Student: The target is a PLAT domain-containing protein from Actinomycetota.

Target sequence: MPEYRIQVVTGKVESAGTDANVYLTIYGSAGSSEEIHLESGGDDFERASVSNFVHTLRDLGDLRKVRIRHDNTGGWPGWFLERIVIRNEDSDQEWSFPCSLWLSTDEHDEQIDRILDLA

Starting minibinder: SKNMSDAEIEAFVKRSADEVVRMAKNGASSEEMRAYARKVVAEGNEEAQDLVAKRAFEISEKETDPAVKKRLKKYVKIQGTEVVKAEKAAAQ

The two are predicted to dock like this:
């Protein structure tokens, strides 16, 4: 079962980070993941940061899209997500899912649950 | 990006943050705040833009009127969107 490295790039704009819980679902040609609570035990999703997570999953094949959401909790739940980058550490394949949008209830399309397509 | 002296940045940030506060107190719409954010992005360099948003956020944390506080926080998000849009347009 491959290890997937998940990099979540939070934007550099003022207050881009989030205090909310963040969840990811990965969709591949060979299946989808369960919803993953992205948690490292440290300070994740800070402004201008790269948050790294490693998950051993069934081989999902060629990744097609991801679902990224947060639960709108905490003192500052809004989040500016630049992109998500996922690497299969066994095959060295890598996929990039750009976003460059707020996940917030009060900006843009007010979505906190987004489907991100492959770059 | 613009070459701005420290004094020019300071003056720009003061002037811009004062206008953001005025808009928030006067009930400016998202459209009006976005138009102003585009002006900040067009006229300020990267540091100046960041400091305007930072000052607006800091003022929002001390603001006691819930409607004004909400508009200030909304401005910060609006300006963030416009900064990224402008950066992507320049890179394309």
């Amino acid at each position: 079962m491959p290890e997937y490295r998940i990099q979540v790039v939070t934007g550099k704009v003022e207050s881009a980070g989030t205090d909310a819980n963040v969840y990811l679902t990965i969709y591949g040609s060979a299946g989808s993941s369960e919803e993953i609570h992205l948690e490292s035990g440290g300070d994740d999703f800070e402004r201008a940061s790269v948050s790294n997570f490693v998950h051993t999953l069934r081989d999902l094949g060629d990744l097609r899209k991801v679902r990224i959401r947060h639960d709108n909790t905490g003192g500052w739940p809004g989040w500016f997500l630049e992109r998500i980058v996922i690497r299969n550490e066994d095959s060295d394949q890598e996929w990039s899912f750009p976003c460059s949008l707020w996940l917030s209830t009060d900006e843009h399309d007010e979505q906190i649950d987004r489907i991100l397509d492959l770059a | 990006s613009k070459n701005m002296s420290d004094a020019e940045i300071e003056a720009f940030v003061k002037r811009s943050a004062d206008e953001v506060v005025r808009m928030a107190k006067n009930g400016a719409s998202s459209e009006e705040m976005r138009a102003y954010a585009r002006k900040v992005v067009a006229e300020g360099n990267e540091e100046a833009q960041d400091l305007v948003a930072k000052r607006a956020f800091e003022i929002s944390e001390k603001e006691t009127d819930p409607a004004v506080k909400k508009r200030l926080k909304k401005y910060v998000k609006i300006q963030g969107t416009e900064v990224v849009k402008a950066e992507k347009a320049a890179a394309q």

All structures and binding effects here are computed estimates, untested by experiment.

Does the binder edit Lys54→Asn improve recognition of the target?

Tutor: No, predicted recognition worsens. Lys54, on the binder's third helix, only grazes the target's Glu14, yet with Asn the complex cannot be placed reliably. Losing a positive charge near that acid may matter, though so light a contact explains little.

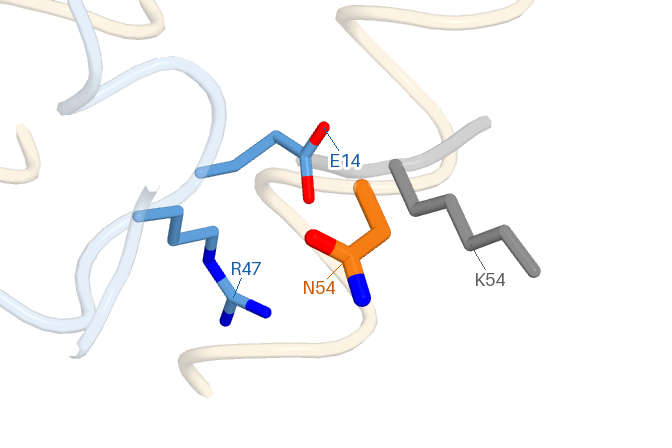
Lys54→Asn near target Glu14 and Arg47, with the old side chain gray, the new one orange and target residues blue. In every panel, a dashed line is a polar contact in that particular model; the text counts only contacts that most of the models share.

Student: What is the verdict on Lys77→Ser: tighter, looser or the same?

Tutor: Looser, by prediction. From the fourth helix, Lys77 lies against target Trp76, Trp102, Ser104, Asp106 and Glu107, making a salt bridge to Asp106 and a backbone hydrogen bond with Trp102. Ser is probably too short to span this patch, and no dependable binding arrangement emerges.

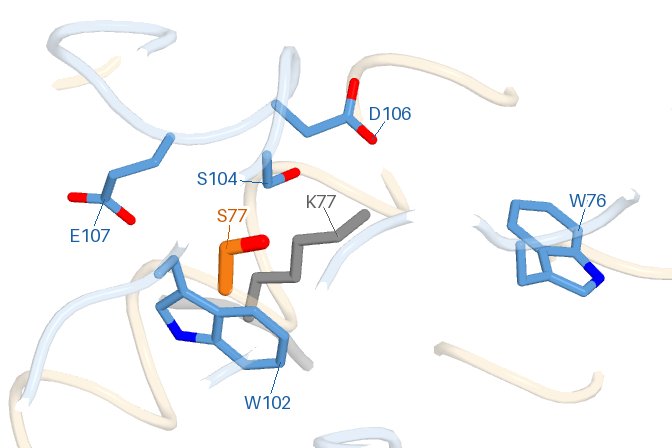
Lys77→Ser with target Trp76, Trp102, Ser104, Asp106 and Glu107.

Student: Would Phe57→His make the binder hold on more firmly?

Tutor: Yes, more firmly in the model. Phe57, on the third helix, rests against the target's Trp76. His keeps that contact and adds a hydrogen bond to target Ser15, so a ring with polar atoms seems to suit both neighbors. This variant becomes the running best.

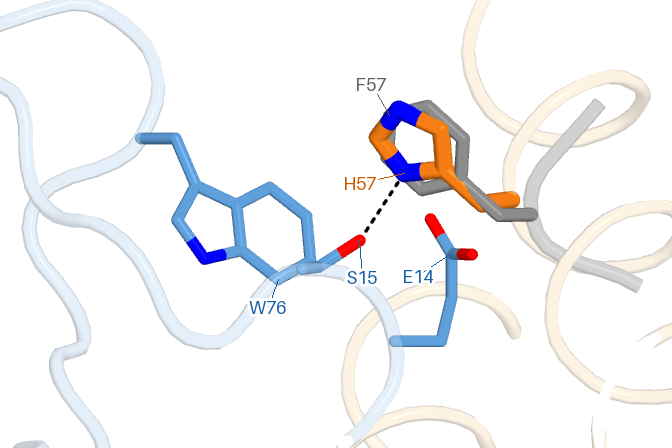
Phe57→His with target Glu14, Ser15 and Trp76.

Student: Does binding survive Asp50→Arg intact?

Tutor: Yes, and it is predicted to improve. Asp50, also on the third helix, pairs with target Arg47 but sits near the like-charged Glu14. Arg reverses this, lying along Glu14 and forming a salt bridge with it, which apparently outweighs being near Arg47. Meanwhile, binder Val76 shifts from Glu14 to the target's Trp76, and Lys77 loses touch with Glu107. Arg50 joins His57 in the running best.

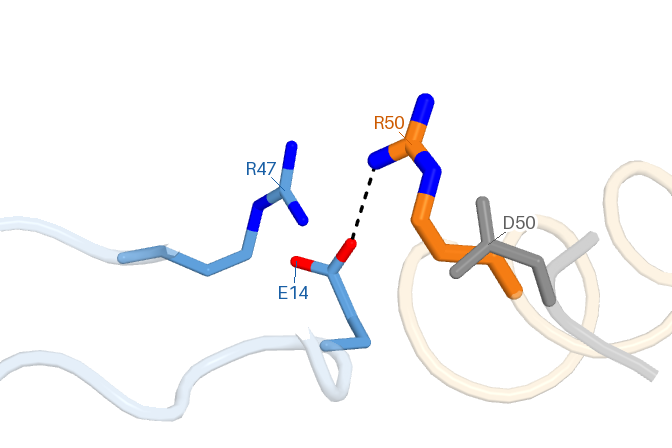
Asp50→Arg with target Glu14 and Arg47.

Student: What would you expect from Gly80→Asn?

Tutor: Much weaker binding, probably. The binder's Gly80, on the fourth helix, just brushes target Val13 and Trp102, and the Asn variant has no convincing docked position. Gly lacks a side chain, so it may allow a close approach that Asn obstructs.

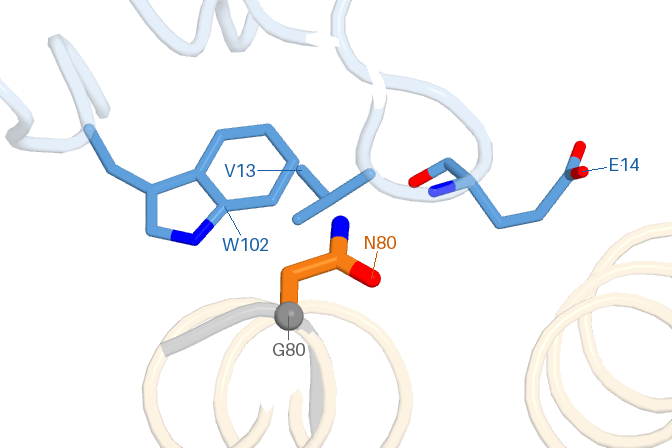
Gly80→Asn overlaid on the running best's pose, with target Val13, Glu14 and Trp102.

Student: Does Arg50→Trp improve recognition?

Tutor: No, modeled recognition worsens sharply. The bulky, neutral ring cannot reproduce Arg's salt bridge to target Glu14 and may fit poorly in these charged surroundings. The binder's placement becomes uncertain, so Arg50 stays.

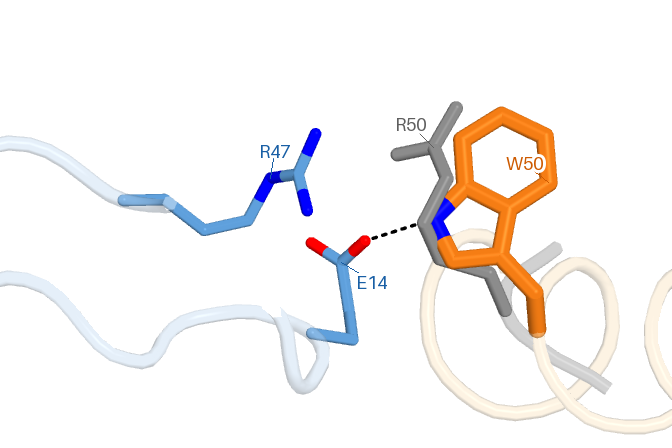
Arg50→Trp with target Glu14 and Arg47.

Student: And Lys77→Met: tighter, looser or the same?

Tutor: Tighter, the prediction says. Met keeps the contacts with target Trp76, Trp102 and Ser104, along with the backbone hydrogen bond, and also reaches Gly78 and Glu107. The salt bridge to Asp106 passes to binder Lys70, and His57 settles against Ser15. Taken with the Ser result, this suggests that position 77 needs length and a nonpolar surface beside the tryptophans more than charge. Met77 enters the running best.

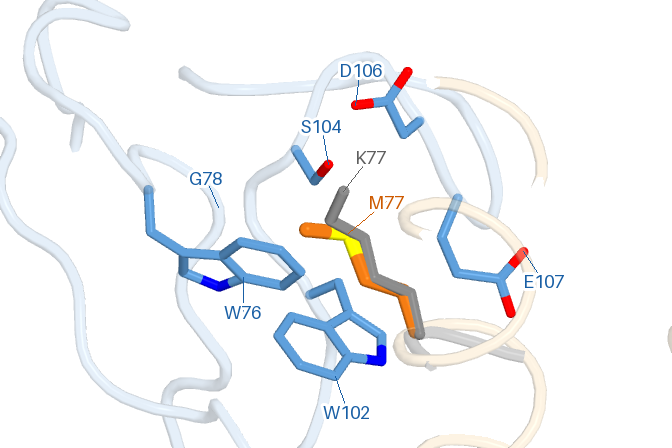
Lys77→Met with target Trp76, Gly78, Trp102, Ser104, Asp106 and Glu107.

Student: Would Ser60→Leu give a firmer hold?

Tutor: No, the computed hold is about as firm as before. Ser60, on the third helix, skims the target's Trp76, whereas Leu sits fully against it. Binder Met77 gains contact with Asp106, but His57 no longer nestles against Ser15, so the changes may cancel. Ser60 stays.

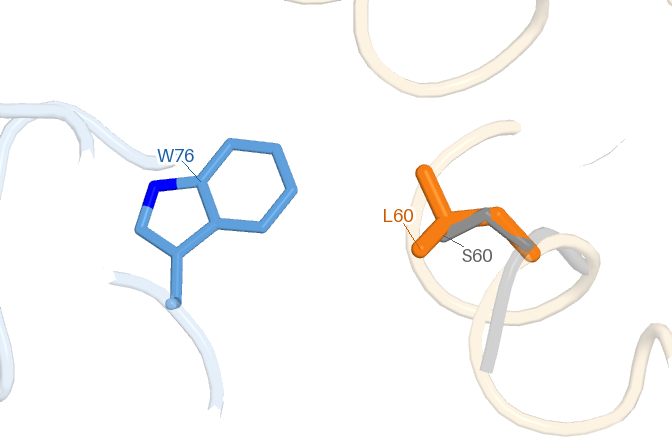
Ser60→Leu with target Trp76.

Student: Does binding come through Glu87→Leu intact?

Tutor: No, it is predicted to weaken. Glu87, late in the fourth helix, has only a glancing contact with target Lys12. Leu finds no lasting partner, and binder Lys74 loses contact with Asp106. A greasy side chain may be ill suited to this spot near a charged residue.

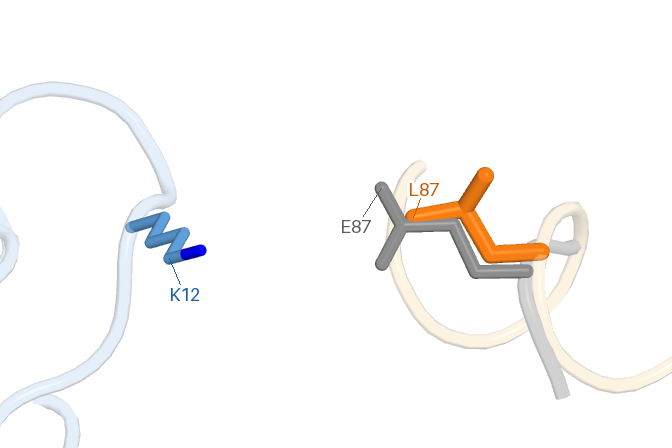
Glu87→Leu with target Lys12.

Student: What should I expect from Thr81→Met?

Tutor: Weaker binding, most likely. Thr81, on the fourth helix, hydrogen-bonds to target Trp102 and Glu107. Met trades those bonds for nonpolar contact with target Phe80 and Trp102. Binder Arg34 also loses its salt bridge to Glu107, while Lys73 and Met77 replace Lys74 against Asp106. The polar network seems worth more than the added packing.

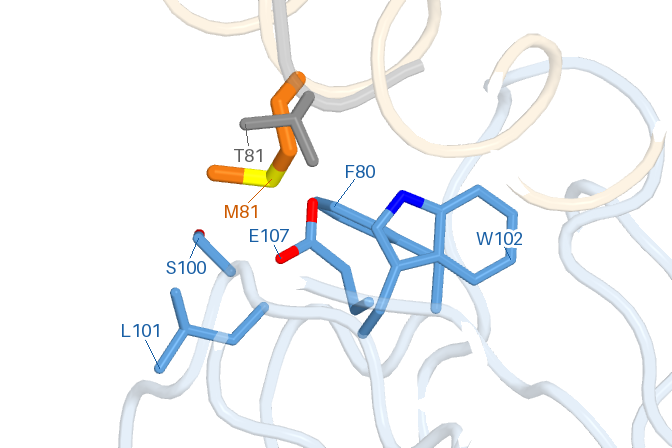
Thr81→Met with target Phe80, Ser100, Leu101, Trp102 and Glu107.

Student: Does Ser60→Ile improve recognition?

Tutor: No, predicted recognition is essentially unaffected. Like Leu, Ile turns a faint touch on the target's Trp76 into real contact, this time without other changes. Extra nonpolar surface here appears to add little, and Ser60 remains.

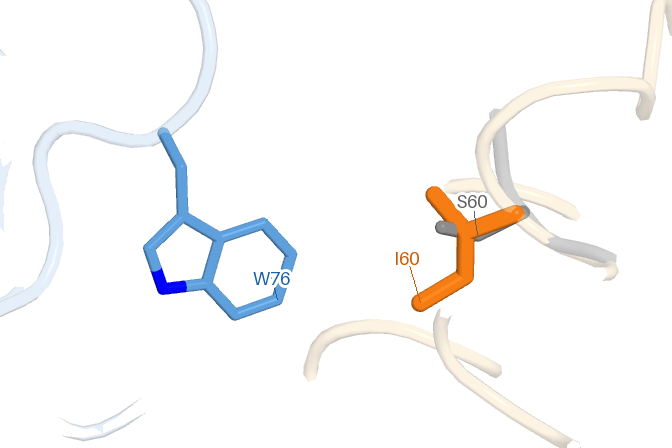
Ser60→Ile with target Trp76.

Student: Is Ile78→Ala tighter, looser or the same?

Tutor: About the same in the model. The binder's Ile78, on the fourth helix, leans on target Glu107, which Ala scarcely reaches. Neighboring Met77 exchanges its Glu107 contact for one with Asp106. Ile's bulk looks dispensable, but with no gain from removing it, the running best is unchanged.

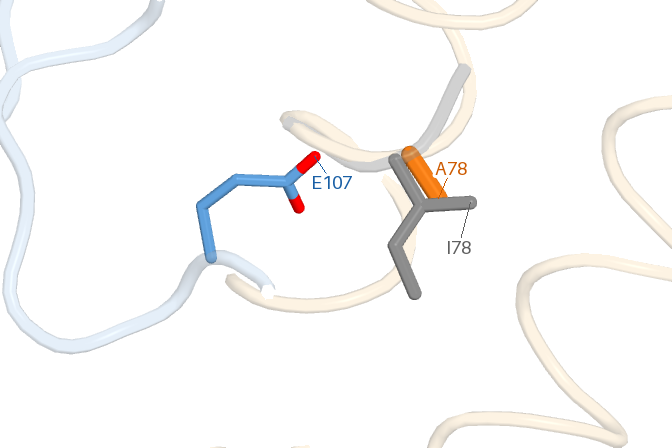
Ile78→Ala with target Glu107.

Student: Would the binder grip more firmly with Val76→Ala?

Tutor: No, far less firmly, by prediction. The binder's Val76, on the fourth helix, presses against the target's Trp76, and Ala nearly loses that contact. Farther away, binder Arg34 and Thr81 lose their bonds to Glu107, and Val83 leaves Val13. New contacts from Lys70 to the target's Thr105 backbone, and from Lys73 and Met77 to Asp106, do not compensate. Val76 may help seat the whole helix.

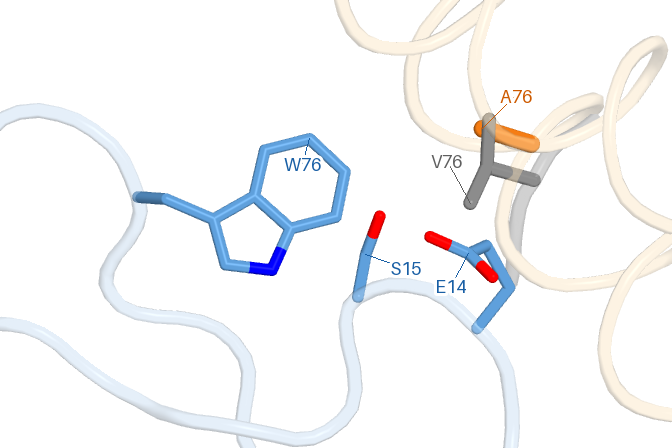
Val76→Ala with target Glu14, Ser15 and Trp76.

Student: Does binding survive Arg50→Asp intact?

Tutor: No, computed binding weakens. Asp regains the salt bridge to target Arg47 but again brings a negative charge near Glu14, and binder His57 loses its snug fit against Ser15. This mirrors the earlier swap, supporting Glu14 as the more valuable partner even with Met77 present.

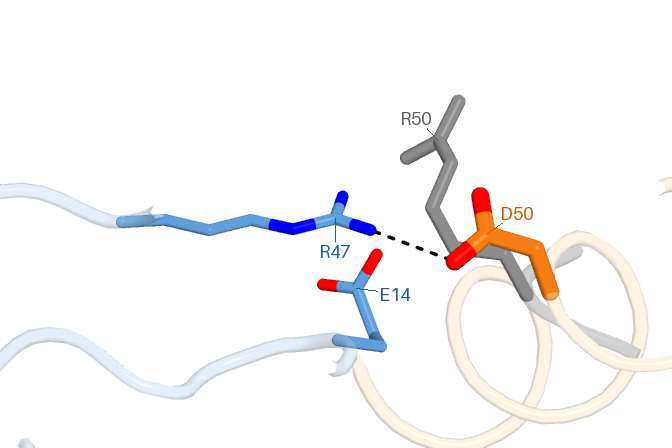
Arg50→Asp with target Glu14 and Arg47.

Student: What would you expect from Glu87→Arg?

Tutor: Expect much weaker binding. Where Glu lightly meets target Lys12, Arg introduces a long, positive side chain, and the model finds no trustworthy arrangement of the pair. Repulsion from Lys12 is a plausible cause.

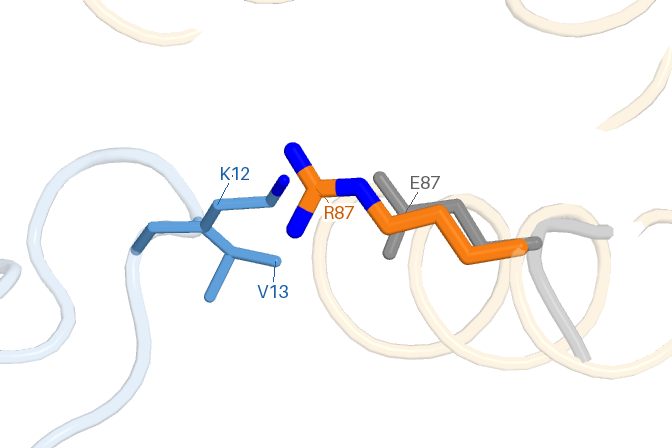
Glu87→Arg overlaid on the running best's pose, with target Lys12 and Val13.

Student: Does Glu87→Asn improve recognition?

Tutor: No, modeled recognition is about unchanged. Asn gives up the faint contact with target Lys12 and makes no stable replacement, so the negative charge seems optional. Leu also lacks a partner yet fares worse, a difference that may reflect polarity, since the contacts at this position do not explain it. Glu87 stays.

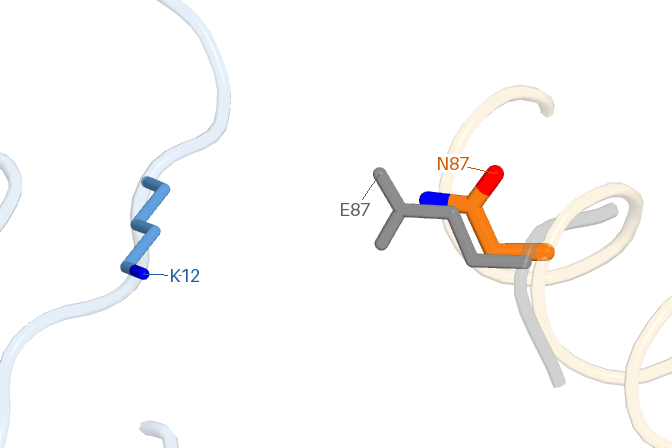
Glu87→Asn with target Lys12.

Student: Which design is best overall?

Tutor: The one carrying Asp50→Arg/Phe57→His/Lys77→Met. Its modeled interface is confident, and it is predicted to bind far better than the starting design.

Its sequence is: SKNMSDAEIEAFVKRSADEVVRMAKNGASSEEMRAYARKVVAEGNEEAQRLVAKRAHEISEKETDPAVKKRLKKYVMIQGTEVVKAEKAAAQ

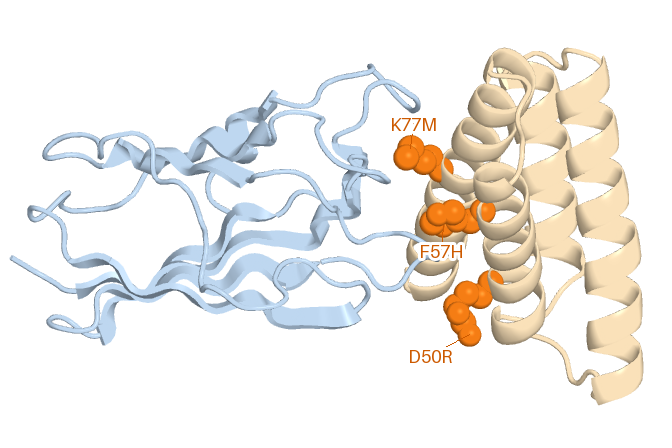
The final complex, with the target pale blue, the binder pale orange and the side chains that differ from the start shown as orange spheres.

Student: So what does this target want from a binder?

Tutor: The predictions favor a fourth helix fitted closely against the target's Trp76 and Trp102. On the binder, that means a long nonpolar side chain such as Met at 77, Val's bulk at 76, tiny Gly at 80 and hydrogen-bonding Thr at 81. On the third helix, they favor Arg50 and Lys54 by the target's acidic Glu14, and a polar ring at 57 that serves both Ser15 and Trp76.

Around this core, binder Arg34, Glu46 and Lys70 form modeled salt bridges with target Glu107, Lys12 and Asp106, respectively. Binder Val83 and Val84 cover target Val13 and Phe80, and Lys88 hydrogen-bonds to Ser100, though no edit probes these positions directly. Binder positions 60 and 78 tolerate the edits tried.

The predictions argue against shrinking binder residues 76 or 77, putting Asn at 54 or 80, replacing Thr81's hydrogen bonds with nonpolar bulk, and placing Asp or Trp at 50. At 87, they favor Glu or Asn over a greasy or positive side chain.